The target is SMC-Scp complex subunit ScpB.

Target sequence: MIFMEKIALLEAALFITEKPLKIEKLKEILKTDEEEIIKLIEYLKKKYESPEHGIEISDIGGYRLVVKSTFLDKVKKLTRHADLSRGLLRVLSIVAHYKSVKQSDLVKLLGNRVYEYVDKLEEMGFIKTEKSSRTKVITLTKHFEEYFKTKNE

Starting minibinder: MTELERAKRELEEVEDEYERAMARAVTPEDRRRYQKKYLPKIFKAAARYLRAREDADDDDDDQ

Folding the sequences together gives this model.
């Protein structure tokens, strides 16, 4: 595979990945060594530095393509079509079962990652939260029901 | 094996099945299709598990 083909494959992998890709995974995908992967990444980073690009490479926890921070608020609603992970589906299933649930009760069931899951689902527009005393009450939205064409009870 | 253990296993099996399907999906359309296919299955398995937890809680301390 020539350098230009490896650049294209790297870009595709960074685009489609759900999780940041670590160097070891990139070595498997590109079938090359770490030195060349770093070279390929630096090539793409430099390309995306141009202000005409709205995306950049994040190296937090691995490598992936992300929206530049200056544009994130303007486009983040589009993430409502993002993939649902196991954790997100578990939160959704619990809320669907009880119809209305306290965030504190979700934490008892699923652990502290619930805070991350709730923030993500709210950002995606699939749940809404309302403050009730010292906690949040969580319900499914009509957007979620329309997106999945499920019947709300 | 208890009903709680059976329900937990069923939920984990459906979730594993979902994750394998999502790993094979390439396009956003394929992923959306699999999410819609598995959502009702996961919701059903989760409801069974939550009911089993409620039944087991008959022996637990109240808060």
């Amino acid at each position: 595979m020539i350098f230009m083909e490896k650049i294209a494959l790297l870009e595709a992998a960074l685009f489609i990945t759900e999780k940041p890709l670590k160097i070891e995974k990139l070595k498997e995908i590109l079938k090359t060594d770490e030195e060349e992967i770093i070279k390929l990444i630096e090539y793409l980073k430099k390309k995306y530095e141009s202000p005409e690009h709205g995306i950049e490479i994040s190296d937090i926890g691995g490598y992936r393509l992300v929206v530049k921070s200056t544009f994130l608020d303007k486009v983040k609603k589009l993430t409502r079509h993002a993939d649902l992970s196991r954790g997100l589906l578990r939160v959704l299933s619990i809320v669907a079962h009880y119809k209305s649930v306290k965030q504190s009760d979700l934490v008892k069931l699923l652990g502290n990652r619930v805070y991350e899951y709730v923030d993500k689902l709210e950002e995606m527009g699939f749940i809404k939260t309302e403050k009730s005393s010292r906690t949040k009450v969580i319900t499914l939205t009509k957007h979620f029901e329309e997106y999945f064409k499920t019947k709300n009870e | 094996m208890t009903e709680l253990e059976r329900a937990k296993r069923e939920l984990e099996e459906v979730e594993d099945e979902y994750e394998r399907a999502m790993a094979r999906a390439v396009t956003p359309e394929d992923r959306r299709r699999y999410q819609k296919k598995y959502l009702p299955k996961i919701f059903k398995a989760a409801a069974r598990y939550l009911r089993a937890r409620e039944d087991a809680d008959d022996d637990d301390d109240d808060q």

All structures and binding effects described here were computed, and none was measured.

Y18L/L39F came out behind the starting design in the prediction. On the binder's first helix, Y18 had hydrogen-bonded to the backbone of target L84 and rested against L89. Leucine cannot make that bond, and it only grazed L89. On the second helix, F39 kept the leucine's contacts with target F144 and F148 and added L92 and S93, while binder F43 lost L92 and F144. Losing the tyrosine was a plausible cost, though the mutations were not separated. The starting design remained the reference.

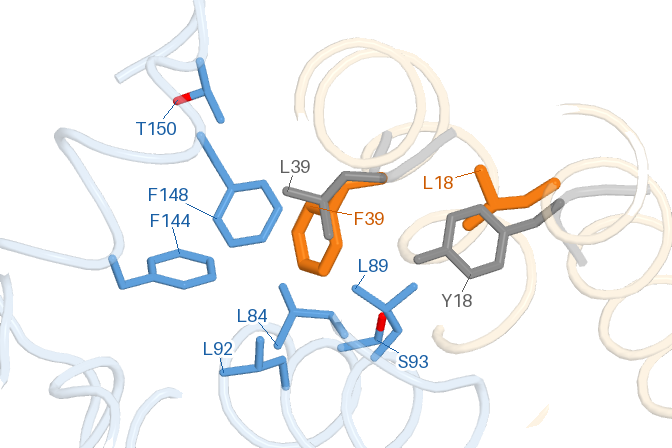
Y18L and L39F near target L84, L89, F144 and F148, with old side chains in gray, new ones in orange and target residues in blue. Dashes in these pictures mark polar contacts in a single prediction; some don't hold up in repeat predictions, and the text doesn't count them.

With A46M/A47S, predicted binding was stronger. Both alanines, on the second helix, had made little contact with the target. The long, flexible M46 lay against target R90, S93 and I94, and the hydroxyl of S47 hydrogen-bonded to target H97. Filling unused space and adding a polar partner could each have helped. Both mutations were carried forward in the new reference.

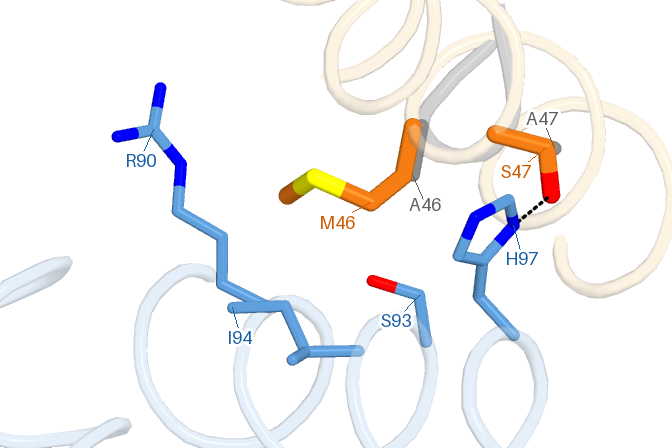
A46M and A47S with target R90, S93, I94 and H97.

Predicted affinity fell sharply with K36L/S47L. Binder L36 sat against target F148 as the lysine had, but L47 gave up the hydrogen bond to target H97 and only brushed Y98. The binder also shifted, losing the salt bridge from its R31 to target D83 and the packing of its M22 and E15. The damage may have come from this wider rearrangement more than from either local change.

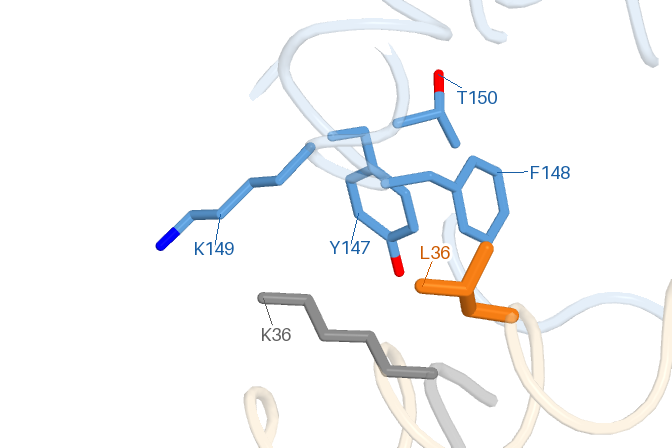
K36L beside target Y147 and F148.

I42T/S47L came out about level with the reference in the prediction and was not kept. L47 again lost the bond to target H97, while T42 settled against target L89, R90 and S93, where the isoleucine had only skimmed L89. Either the threonine compensated or the H97 bond was worth little. In both cases, leucine at 47 did not always bring a large loss.

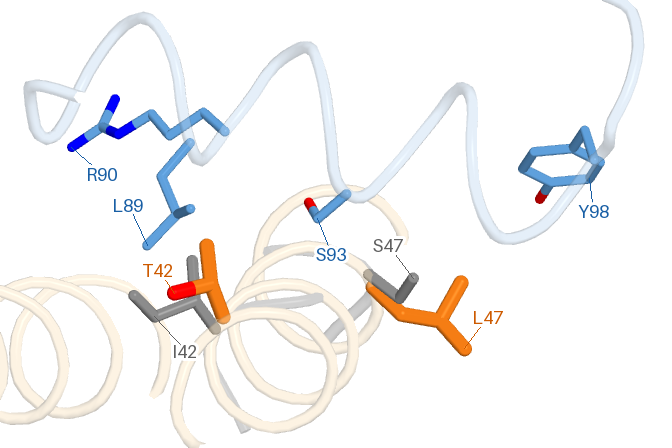
I42T and S47L with target L89, R90, S93 and Y98, the old binder overlaid on the new pose.

K36Y/K44R left predicted binding essentially unchanged. Tyrosine at binder position 36 packed against target F148, as lysine and leucine had, suggesting that several side chains with enough hydrocarbon could serve there. Position 44 had no lasting target contact as either lysine or arginine. The reference stayed the same.

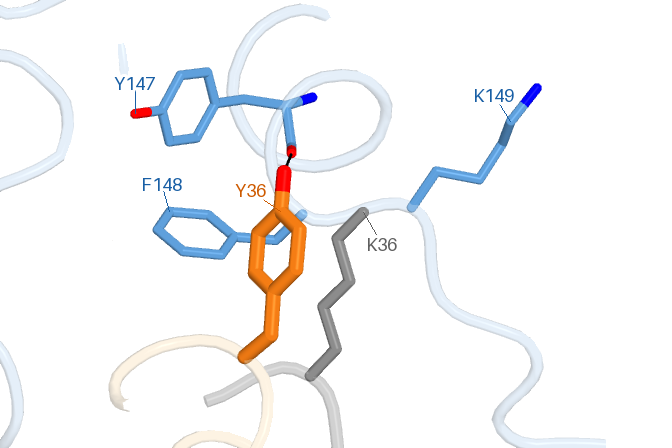
K36Y next to target Y147 and F148.

Predicted affinity also held steady with I42E/S47A, which was not adopted. Binder E42 leaned on target L89, presumably through the carbon portion of its side chain, and A47 lost the hydrogen bond to target H97. That bond again looked dispensable, which hinted that M46 had supplied more of the earlier gain, although the change at 42 clouded the comparison.

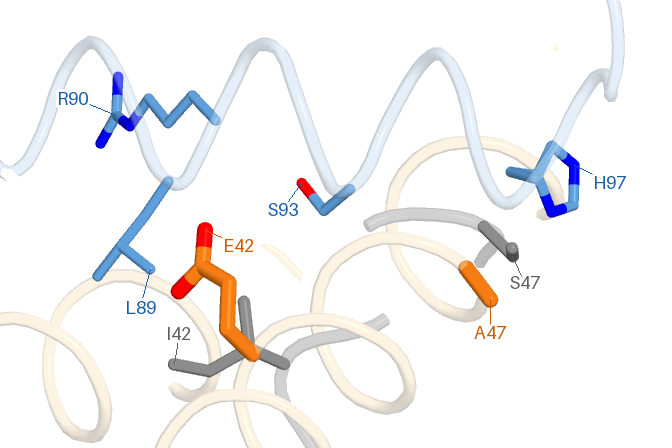
I42E and S47A with target L89, R90, S93 and H97.

For D16E/L50G, predicted binding was weaker. Binder D16 had formed a salt bridge with target R86, which the longer glutamate lost despite having the same charge. Binder L50 had nestled against target I94, H97 and Y98, whereas glycine made only a glancing contact with L109, and the pose moved. Glycine offers no side chain for packing and tends to destabilize helices, so either mutation could have contributed.

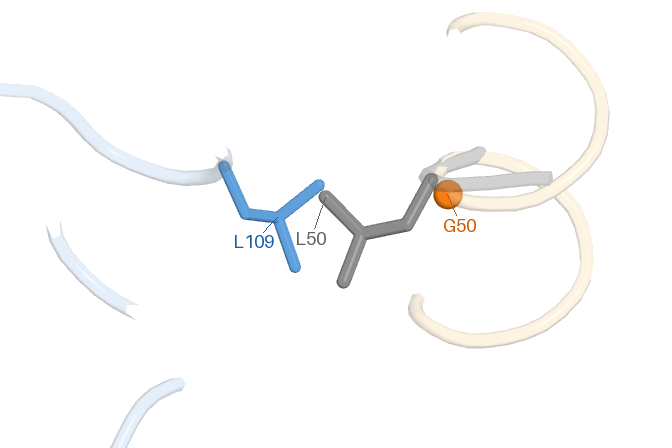
L50G near target L109, with the old binder superimposed on the new pose.

E15G/E19Q came out far behind in the prediction, with no reliable bound arrangement. In the reference, binder E15 formed salt bridges with target R86 and R90, and binder E19, a helical turn away, paired with R86. Both negative charges disappeared at once, and a glycine entered the first helix. The likely lesson was that these target arginines need acidic partners, though the result did not show which glutamate mattered more.

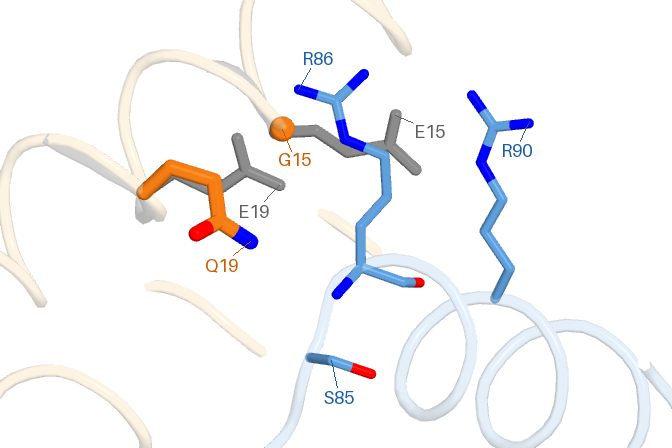
E15G and E19Q near target R86 and R90, with the variant placed on the reference pose.

E12P/K36L made no clear difference to predicted affinity and was not retained. Binder E12 had been only marginally in touch with target R86 and R90, and proline was tolerated there despite its usual cost in a helix. L36 again lay against target F148. Since K36L and S47L had now each appeared in a neutral variant, their large joint loss seemed to depend on the combination, for reasons the contacts left unclear.

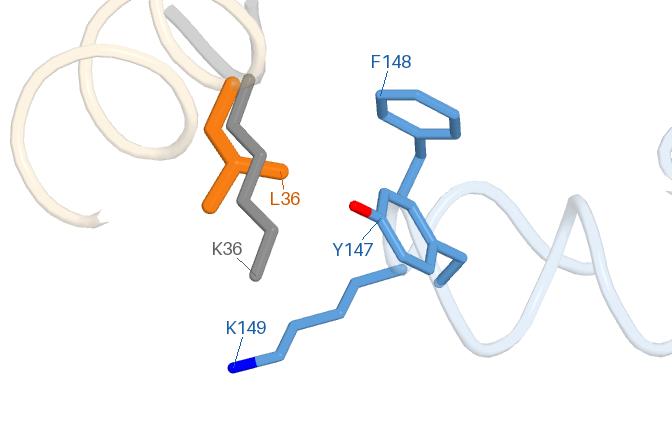
K36L alongside target Y147 and F148.

D30S/L39Q came out ahead in the prediction. Binder position 30 had no persistent target contact before or after, and Q39 kept the leucine's contact with target F148 but lost F144. Binder K36 gained target Y147, and binder F43 traded L92 and F144 for H97. Much the same adjustments had accompanied the unfavorable Y18L/L39F, so the contacts did not explain the gain. Both mutations joined A46M/A47S in the new reference.

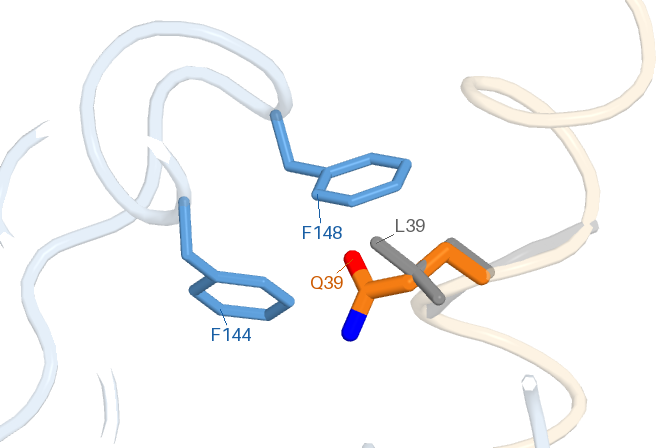
L39Q with target F144 and F148, the old binder overlaid on the new pose.

With L11F/R32K, predicted binding was much weaker, and no dependable pose emerged. Binder L11 had only grazed target R90, while binder R32 had packed against target Y147. Phenylalanine might have crowded its surroundings, and lysine lacks the flat guanidinium group that lets arginine lie on an aromatic ring. Without a trustworthy structure, both explanations remained guesses.

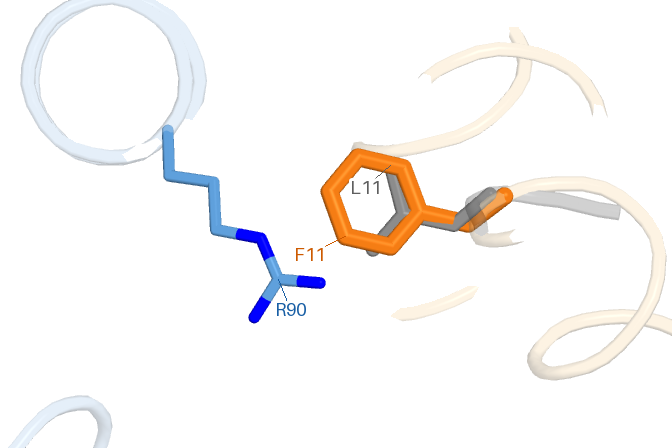
L11F near target R90, with the variant placed on the reference pose.

R32F/L50H lowered predicted affinity steeply. Binder F32 still contacted target Y147. H50 hydrogen-bonded to target Y98 and touched L109, but abandoned the leucine's packing against I94 and H97. The pose shifted, and binder K36 came away from target Y147 and F148. Together with the glycine variant, this suggested that position 50 suited a nonpolar side chain of leucine's size, although each replacement came with a second mutation.

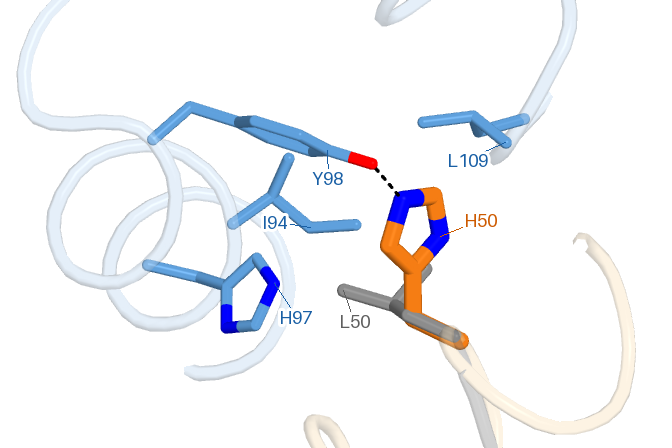
L50H with target I94, H97, Y98 and L109, the old binder superimposed on the new pose.

M46E/D57E fell well behind in the prediction and gave no convincing complex. Binder D57 had no regular target contact, and its replacement was conservative, so suspicion rested mainly on position 46. Methionine there had covered target R90, S93 and I94. Glutamate probably put a charge where nonpolar packing was favored, even with the positive R90 nearby.

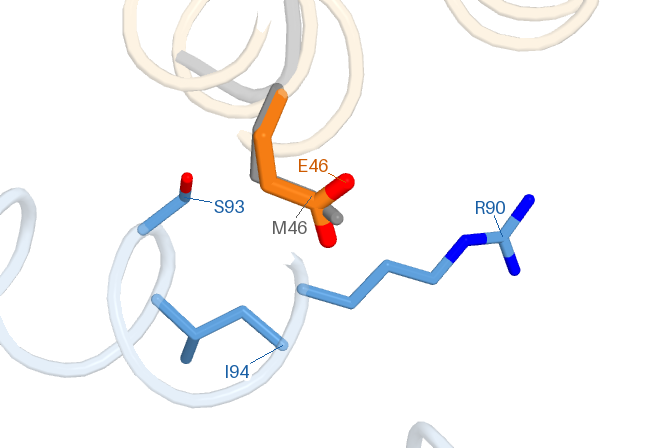
M46E near target R90, S93 and I94, with the variant laid over the reference pose.

Predicted binding was also far weaker for R31D/S47G, whose pose could not be assigned with confidence. Binder R31 had formed a salt bridge with target D83, and aspartate would set two negative charges against each other. G47 removed the hydroxyl that bonded to target H97 and may have loosened the helix. Because variants with alanine or leucine at 47 had been tolerated, the charge reversal was the stronger suspect.

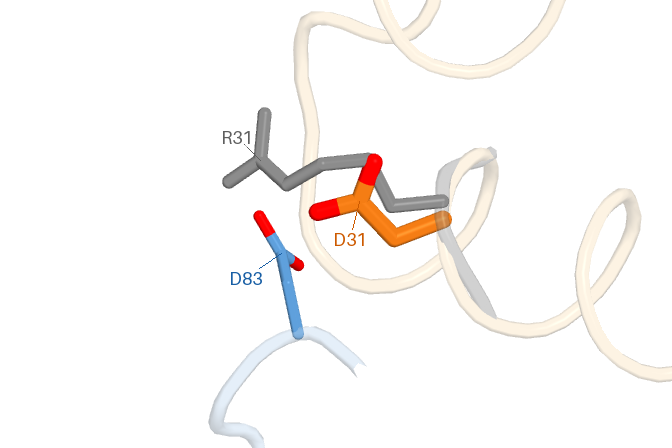
R31D facing target D83, with the variant placed on the reference pose.

M22Q/R33Y finished roughly even with the reference in the prediction. Binder Q22 lost the methionine's packing against target D83 and only brushed L84. Y33 reached target E18, K19 and P20, whereas the arginine had made no steady contact. The binder moved, gaining a salt bridge from its R24 to target E56 but losing the hydrogen bond from its Q35 to the backbone of target L84. Gains and losses may have cancelled, and the variant was not kept.

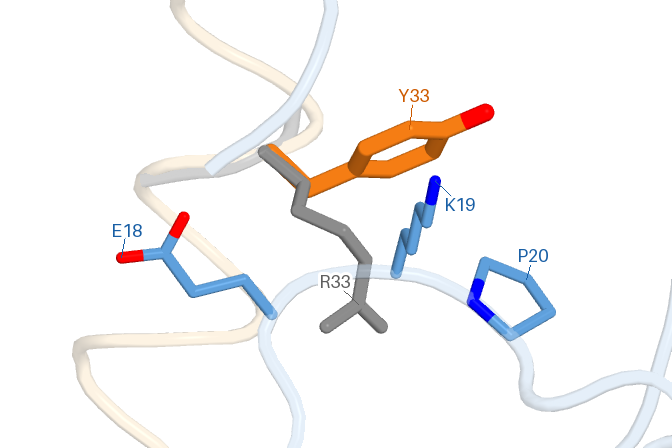
R33Y with target E18, K19 and P20, the old binder overlaid on the new pose.

R32P/Q35L reduced predicted affinity. Binder P32 retained only a trace of the arginine's contact with target Y147, and proline could have distorted the second helix. Binder L35 packed against target L84, L89 and F148, but could not reproduce the glutamine's hydrogen bond to the L84 backbone. The pose shifted as well, and the added nonpolar contact apparently did not cover these losses.

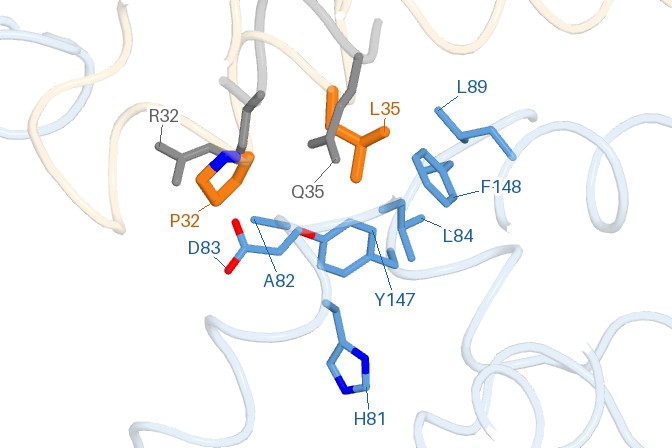
R32P and Q35L with target D83, L84, L89, Y147 and F148.

The best design overall was D30S/L39Q/A46M/A47S, which came out ahead of the starting design in the prediction and had a confidently modelled interface.

Final sequence: MTELERAKRELEEVEDEYERAMARAVTPESRRRYQKKYQPKIFKAMSRYLRAREDADDDDDDQ

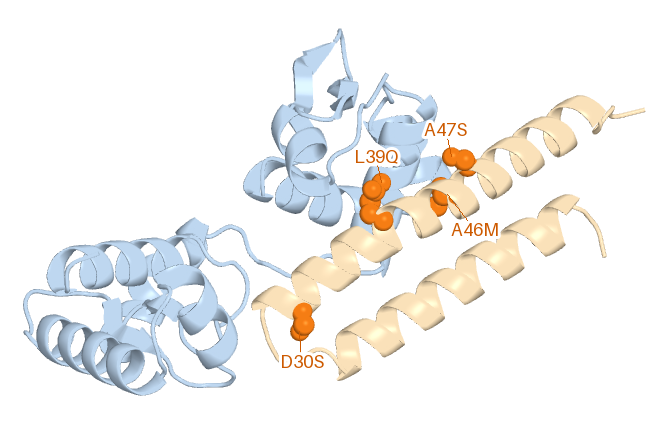
The whole final complex, with the target in pale blue, the binder in pale orange and side chains that differ from the start as orange spheres.

The predictions favored matching the target's charges: acidic residues at binder positions 15, 16 and 19 facing target R86, with E15 also reaching R90, and arginine at 31 facing target D83. They also favored keeping binder Y18 and Q35, whose side chains could hydrogen-bond to the backbone of target L84. Along the target helix carrying S93, I94 and H97, the preferred surface was largely nonpolar, with methionine at 46 and leucine at 50, alongside F43, which was never varied. Near target Y147 and F148, the best design had arginine at 32 and glutamine at 39, and every variant that replaced R32 fared worse.

Binder positions 36, 42 and 47 looked more permissive, though not in every combination. The predictions argued against removing or reversing the paired charges, replacing the backbone-binding residues with leucine, putting a charge at 46, or placing glycine or histidine at 50. Since the mutations all came in pairs, these preferences for individual positions remain inferences.